The starting design is a nanobody of 118 residues, set against an anaphase-promoting complex subunit 4 WD40 domain-containing protein from Heterosigma akashiwo. Every structure and outcome here comes from computational prediction, so real binding may differ.

Target sequence: MCACTTTLRATSSCNAADVAPDGAAVLTGHQDGGLRFWDVRSGAKVNDIKSLHQSQITSVMYSPDNASTILTNSRDNTLKLVDARTYEVITTMSHPSYRTSYNWSRTTFSPNGAYAAAGSGDGSVFVFDVYDGSVKTILTHHRSAVSSCYWSSSQLMSCDREGFLTLWS

Starting nanobody: QVQLVETGGGLVQAGGSLRLSCATSGFDLSRSVSGWYRQAPGKERELVASIYVNGIIRYADSVKGRFTISRDNAKNTISLEMNSLKPDDTAVYYCNINDEDKILEFNWGQGTQVTVSS

Folding the sequences together gives this model.
Amino acid sequence: MCACTTTLRATSSCNAADVAPDGAAVLTGHQDGGLRFWDVRSGAKVNDIKSLHQSQITSVMYSPDNASTILTNSRDNTLKLVDARTYEVITTMSHPSYRTSYNWSRTTFSPNGAYAAAGSGDGSVFVFDVYDGSVKTILTHHRSAVSSCYWSSSQLMSCDREGFLTLWS
Amino acid sequence: QVQLVETGGGLVQAGGSLRLSCATSGFDLSRSVSGWYRQAPGKERELVASIYVNGIIRYADSVKGRFTISRDNAKNTISLEMNSLKPDDTAVYYCNINDEDKILEFNWGQGTQVTVSS
Repeated sequence: MCACTTTLRATSSCNAADVAPDGAAVLTGHQDGGLRFWDVRSGAKVNDIKSLHQSQITSVMYSPDNASTILTNSRDNTLKLVDARTYEVITTMSHPSYRTSYNWSRTTFSPNGAYAAAGSGDGSVFVFDVYDGSVKTILTHHRSAVSSCYWSSSQLMSCDREGFLTLWS
Repeated sequence: QVQLVETGGGLVQAGGSLRLSCATSGFDLSRSVSGWYRQAPGKERELVASIYVNGIIRYADSVKGRFTISRDNAKNTISLEMNSLKPDDTAVYYCNINDEDKILEFNWGQGTQVTVSS
């Protein structure tokens, strides 16, 4: 039997969420471009980075190094690396050909936290270095917009609007 | 081809120290992201410490000040010095290497068990 234990309310629509490894904190990305932090036990908003992005945040994810940083993606066609302790932007990642197509577009860290993979509207998957912001590679195969990337310890995966899944090696 | 072998795990009392070593072959460590990870029973694998290509070192908050990661390119080894060990540090410890020239290849060792008794 499942039941709701806590409801958290924000002033802007939530497009993406992630939970810290200890389960005590939740991170949310919103339509207003804001990034919000919540304490699960109290239900209180701990912090709010208003207008982190110039458009809707589509994806949020804690880094695999016990959540020391946060990866965000936005319809403003940038990704940002944010320090989870200071709430400061470490890196803004962009490229003239990188375009986010959906409010639900999902980006991901590599397993070691050094890279971010992001699908673009032209069918490319961009791999960025999260600390210097450079594009390390652009992976091409999809023939339509890539909406989601997932990077397991053994495999990067991406899927597109037409229902194709690519397993990269 | 490429290989990673972790050693140095064992049983130690709380407050004690251990030094883990990862012997590597087939990698250029100067062009690789190197890291130590751990996985306790019933938990997800978590990053403990890493050395990035640009030399930045990052630690999980739970080990900062107690653990030290280092890399010896001449000996092809990555080490983790673990001091002031706590029962919560009990886990299988894995090393991991990612060569920037083979960005999609994440290479893991088989792991070494660390058990900290109180």

Numbering runs sequentially along each chain, with no antibody scheme. The nanobody uses all three CDR loops and part of its framework. In CDR3, Ile103 lies against the target's Tyr115, Val127 and Lys136, while Leu104 and Phe106 flank the target's Trp151. Val33 of CDR1 and Tyr52 of CDR2 meet the target loop from Asn112 to Ala114, and Arg58 of CDR2 reaches the target's Asp65. Framework residues Tyr37, Leu47, Asp61 and Trp108 add further contacts. This design is the running best until a variant improves on it.

The first variant, Phe106Arg in CDR3, brings a large predicted loss. The phenylalanine rests against the target's Ser110, Pro111, Asn112 and Trp151, and with arginine the nanobody can no longer be placed reliably. Proline and tryptophan offer ring surfaces that suit an aromatic partner, so a flexible, charged side chain is probably a poor substitute. Phe106 stays.

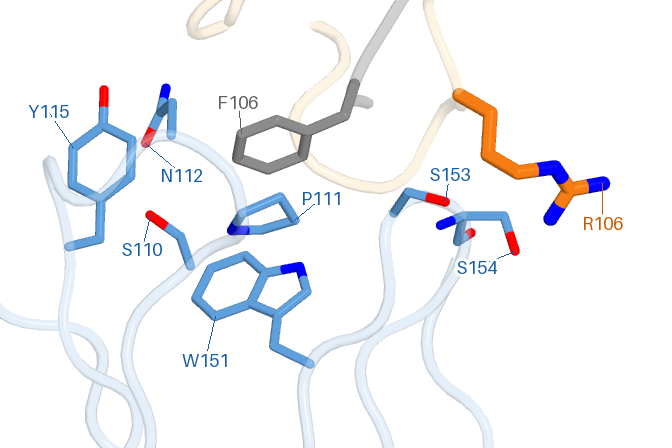
Phe106Arg laid onto the earlier pose near the target's Pro111, Asn112 and Trp151, with the old side chain gray, the new one orange and target residues blue. Each close-up shows one of several predicted models, with close polar atoms joined by dashes; the text follows the consensus of the predictions, so the two can differ.

With Val33Asp in CDR1, predicted affinity falls. Valine makes nonpolar contact with the target's Asn112 and Ala114, whereas aspartate keeps only a hydrogen bond to Asn112. Elsewhere a little packing is gained, but the binder's Tyr52 loses its contact with the target's Tyr131, and hydrogen bonds from the binder's Leu47 and Asn98 disappear. One new polar bond seems not to repay the lost fit, and the edit is dropped.

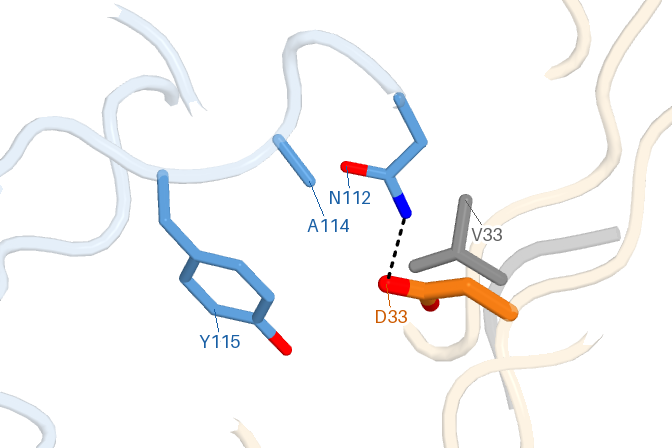
Val33Asp beside the target's Asn112, Ala114 and Tyr115.

Arg58Thr in CDR2 is predicted to be harmless, though no improvement. Arginine forms a salt bridge with the target's Asp65, hydrogen bonds to Ser68 and Tyr131, and lies along the Tyr131 ring. The shorter threonine only grazes Asp65 and Tyr131, and the binder's Leu47 and Trp108 also lose hydrogen bonds to the target backbone. The contacts do not explain why so much can go at no apparent cost. The running best keeps its arginine.

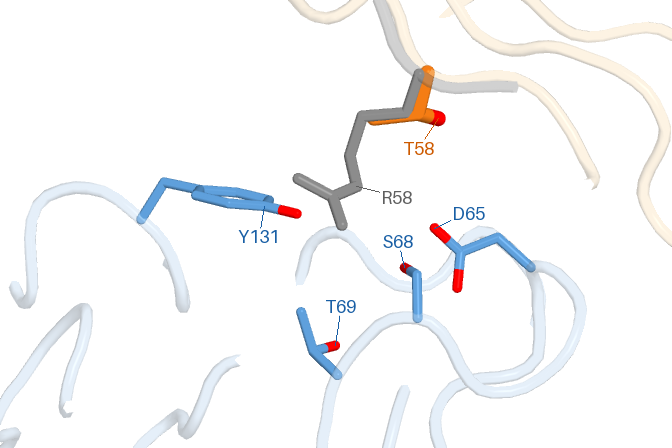
Arg58Thr with the target's Asp65, Ser68, Thr69 and Tyr131.

Val33Pro is predicted to be harmful. Valine's contacts with the target's Asn112 and Ala114 give way to an uncertain binding arrangement. Proline is nonpolar too, but it restricts the backbone and lacks an amide hydrogen. Taken with the aspartate result, this suggests that the site suits valine's shape as well as its lack of charge, and Val33 is retained.

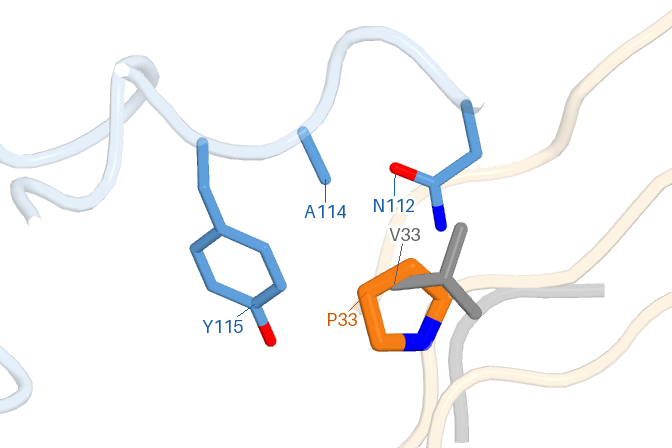
Val33Pro next to the target's Asn112, Ala114 and Tyr115.

Asn54Gln in CDR2 gives a predicted gain. Asparagine has no consistent contact with the target, while glutamine hydrogen bonds to the target's Asp129 and Asp132. The amide group is the same, so the extra methylene probably supplies the reach needed to donate to these acidic residues. The gain comes despite the loss of a backbone hydrogen bond between the binder's Leu47 and the target's Pro64. This variant becomes the running best.

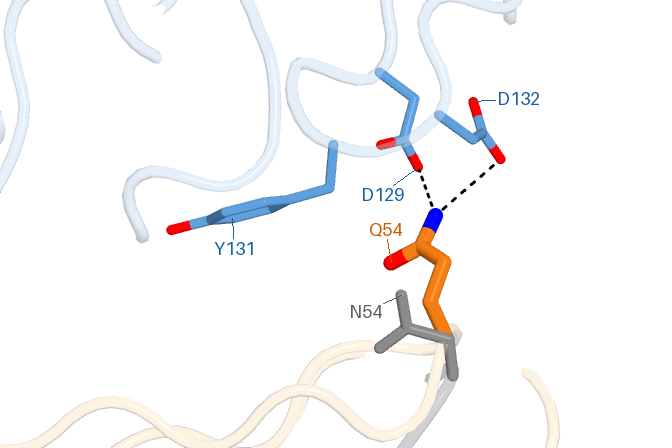
Asn54Gln with the target's Asp129, Tyr131 and Asp132.

Predicted affinity falls sharply with Arg58Glu. In the running best, the arginine's only steady contact is a hydrogen bond to the target's Tyr131, and with glutamate the complex has no dependable pose. Since threonine was tolerated earlier, losing arginine is unlikely to be the whole cause. Placing a negative charge near the target's Asp65 is the more plausible problem. The edit is discarded.

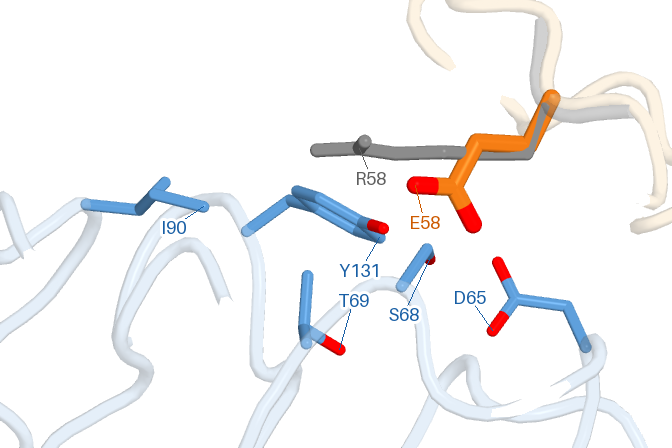
Arg58Glu laid onto the earlier pose near the target's Asp65, Ser68 and Tyr131.

The next variant combines Leu104Glu and Phe106Ser in CDR3, and the predicted loss is large. Before the edits, leucine touches the target's Trp151, Leu156, Trp168 and Ser169, and phenylalanine touches Pro111, Asn112 and Trp151. Afterwards, the nanobody's position is unresolved. A charge and a small hydroxyl are likely poor cover for this mostly hydrophobic surface, although the harm cannot be divided between them. Neither is kept.

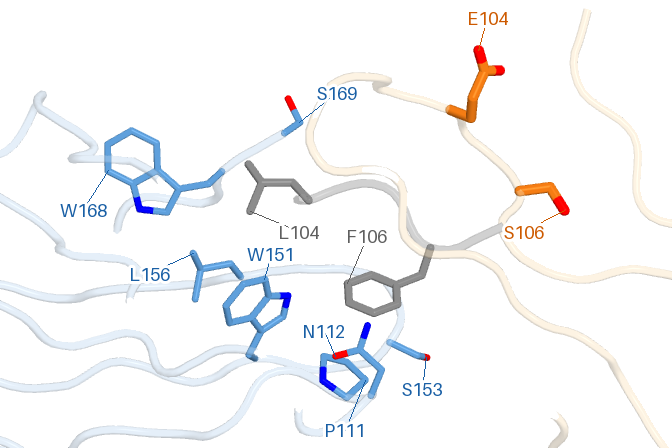
Leu104Glu and Phe106Ser laid onto the earlier pose near the target's Pro111, Trp151, Leu156 and Trp168.

Arg58Ser together with Leu104Tyr is predicted to be very harmful. Serine hydrogen bonds to the target's Asp65, replacing arginine's bond to Tyr131. Tyrosine keeps leucine's contacts with the target's Trp151, Leu156 and Ser169, and adds Leu139, but loses Trp168. The hydrogen bond from the binder's Asn98 to the target's Tyr115 also goes. The tyrosine hydroxyl may sit badly among nonpolar residues, or the serine may be responsible; this pair cannot tell us which. The running best is unchanged.

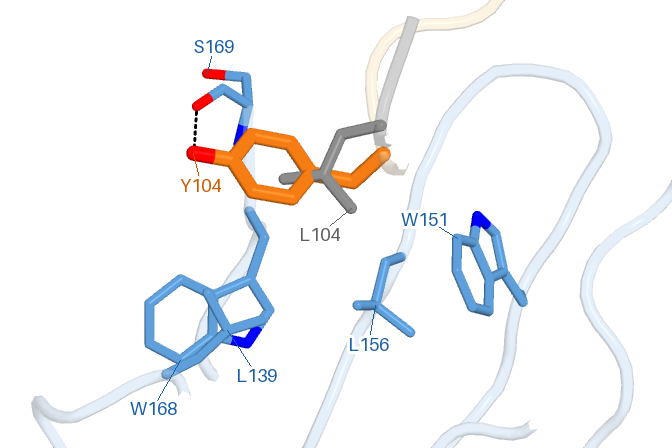
Leu104Tyr among the target's Leu139, Trp151, Leu156, Trp168 and Ser169.

Pairing Arg58His with Asn98His, in CDR3, produces a large predicted loss. His58 keeps the hydrogen bond to the target's Tyr131, lies against its ring and adds a bond to Asp65. His98 gives up asparagine's hydrogen bond to the target's Tyr115, touching that ring and bonding to Asn112 instead. These contacts look reasonable and do not account for the result. The Tyr115 bond is also missing in some earlier losses, but its role is never isolated. Both edits are set aside.

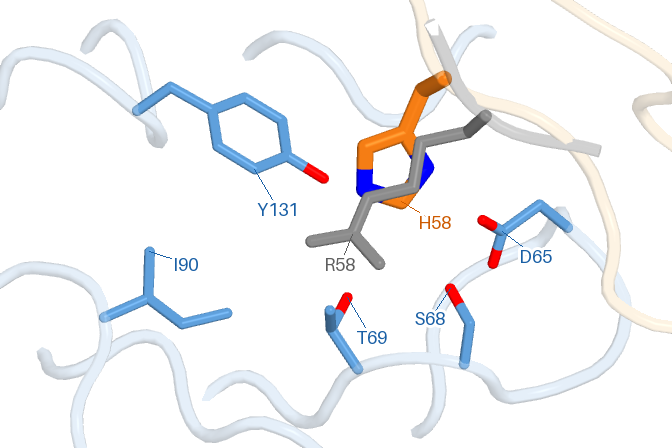
Arg58His beside the target's Asp65, Ser68 and Tyr131.

With Leu104Phe, predicted affinity rises sharply. Phenylalanine preserves leucine's contacts with the target's Trp151, Leu156, Trp168 and Ser169, and extends to Leu139. A larger, wholly nonpolar ring probably fills this patch more completely, and unlike tyrosine it has no hydroxyl to accommodate. The effect spreads as well: the binder's Arg58 now touches the target's Thr69 and forms a salt bridge with Asp83, and the binder's Asn98 settles against the target's Tyr115. This is the new running best.

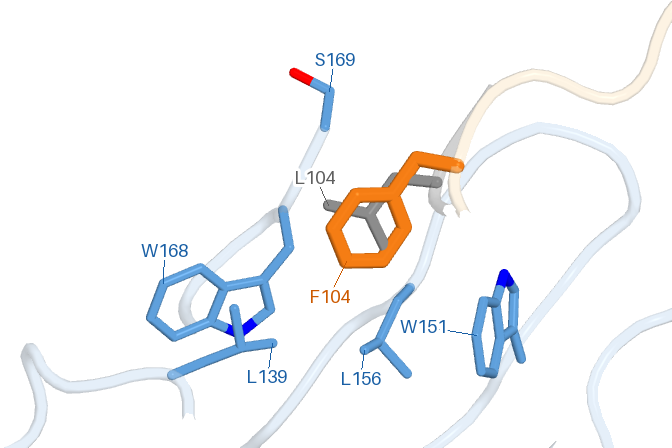
Leu104Phe among the target's Leu139, Trp151, Leu156, Trp168 and Ser169.

Glu100Met in CDR3 leaves predicted affinity about where it was. Glutamate's salt bridge with the target's Lys136 is replaced by only glancing contact with Lys136 and Tyr115, and the binder's Arg58 slips off the target's Thr69. The salt bridge apparently contributes little overall, perhaps because the target's acidic Asp129, close to this glutamate in the starting design, offsets the attraction. The edit is not carried forward.

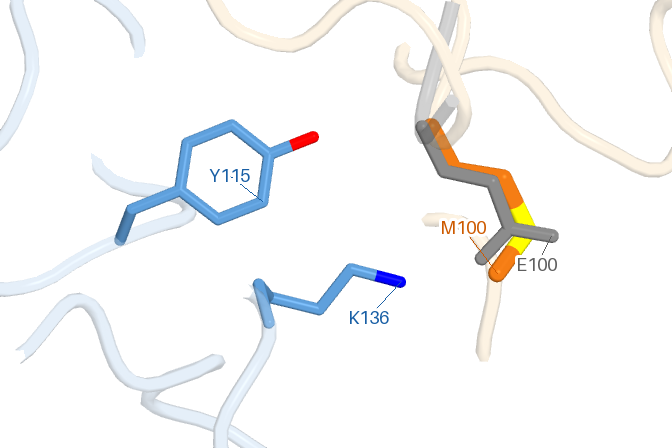
Glu100Met near the target's Tyr115 and Lys136.

A large predicted loss follows Arg58Asp. In the running best, arginine forms salt bridges with the target's Asp65 and Asp83, hydrogen bonds to Ser68, and leans on Thr69 and Tyr131. With aspartate, no trustworthy arrangement emerges. Both acidic replacements thus behave alike, supporting the inference that this acidic part of the target repels negative charge. Arg58 remains.

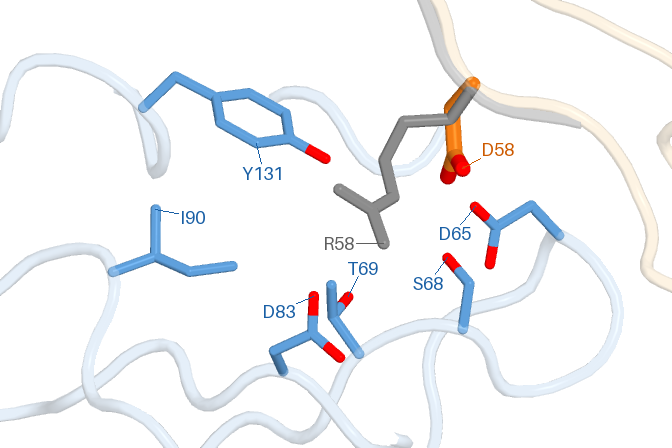
Arg58Asp laid onto the earlier pose near the target's Asp65, Asp83 and Tyr131.

Tyr52Phe in CDR2, made together with Glu100Ser, is predicted to be helpful. Phenylalanine loses tyrosine's hydrogen bond to the backbone of the target's Asn112 but still lies against Gly113, Ala114 and Tyr131. Ser100 trades the salt bridge with the target's Lys136 for a backbone hydrogen bond to the same residue. Neither the hydroxyl at 52 nor the charge at 100 appears necessary, though the gain cannot be assigned to either edit. Both enter the running best.

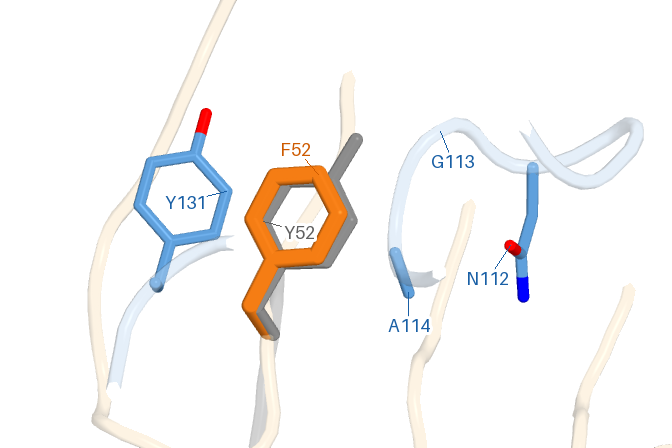
Tyr52Phe against the target's Asn112, Gly113, Ala114 and Tyr131.

Predicted affinity falls steeply with Phe52Ile. Isoleucine retains contact with the target's Tyr131 but no longer reaches Gly113 or Ala114, and the binder's Val33 loses Ala114 too. New contacts from the binder's Arg58 and Asp61 do not compensate. Tyrosine and phenylalanine both span this site, so a flat ring seems to matter more than hydrophobicity alone. Phe52 is kept.

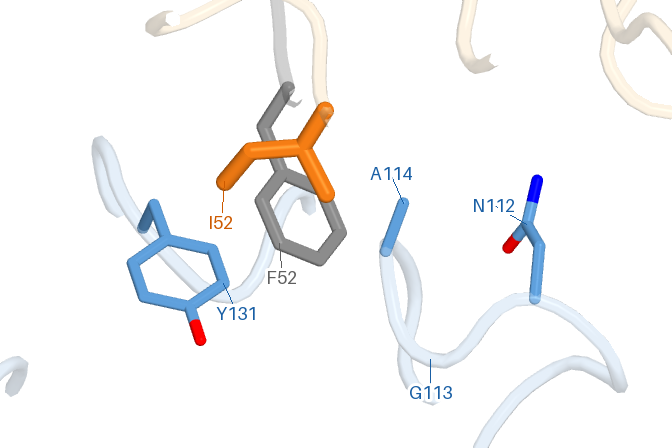
Phe52Ile beside the target's Gly113, Ala114 and Tyr131.

Ile56Val in CDR2 makes no clear difference to predicted affinity. Both side chains touch the target's Tyr131, suggesting that isoleucine's extra carbon adds little. The running best keeps Ile56.

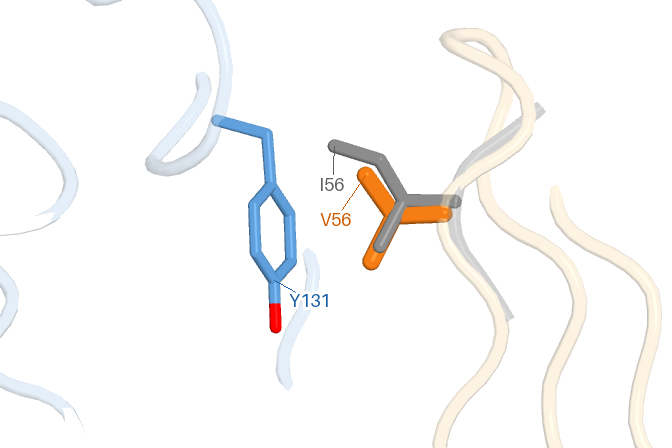
Ile56Val next to the target's Tyr131.

The best design overall carries Tyr52Phe, Asn54Gln, Glu100Ser and Leu104Phe. It shows a large predicted gain over the start, and its interface is modelled with confidence.

Final nanobody: QVQLVETGGGLVQAGGSLRLSCATSGFDLSRSVSGWYRQAPGKERELVASIFVQGIIRYADSVKGRFTISRDNAKNTISLEMNSLKPDDTAVYYCNINDSDKIFEFNWGQGTQVTVSS

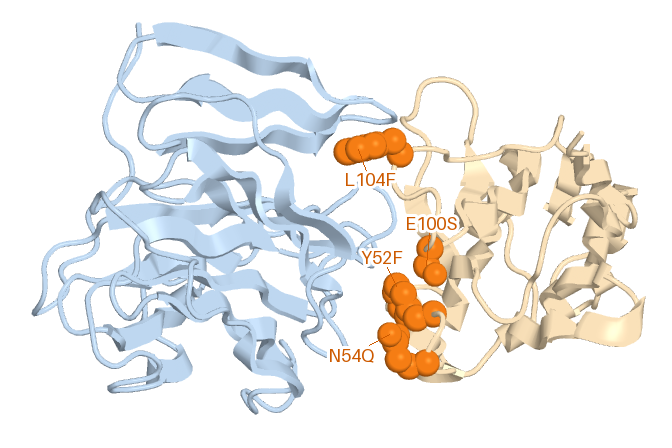
The final complex, with the target pale blue, the binder pale orange and the side chains that differ from the start as orange spheres.

For this target, the predictions favor an interface carried by aromatic rings. The binder's Phe104 covers the hydrophobic patch of the target's Leu139, Trp151, Leu156 and Trp168, and Phe106 meets the target's Pro111 and Trp151. A ring at binder position 52 spans the target's Gly113, Ala114 and Tyr131, with Val33 alongside. Among polar residues, they favor glutamine at 54, long enough to reach the target's Asp129 and Asp132. Arginine at 58 suits the target's Asp65 and Asp83, although threonine is tolerated in the starting design. Binder position 100 needs no charge, and 56 accepts isoleucine or valine. Ile103 and Asn98 meet the target's Tyr115 in the final design, but neither is tested alone.

The predictions argue against acidic residues at binder position 58, aspartate or proline at 33, isoleucine at 52, arginine at 106, and making 104 and 106 polar together.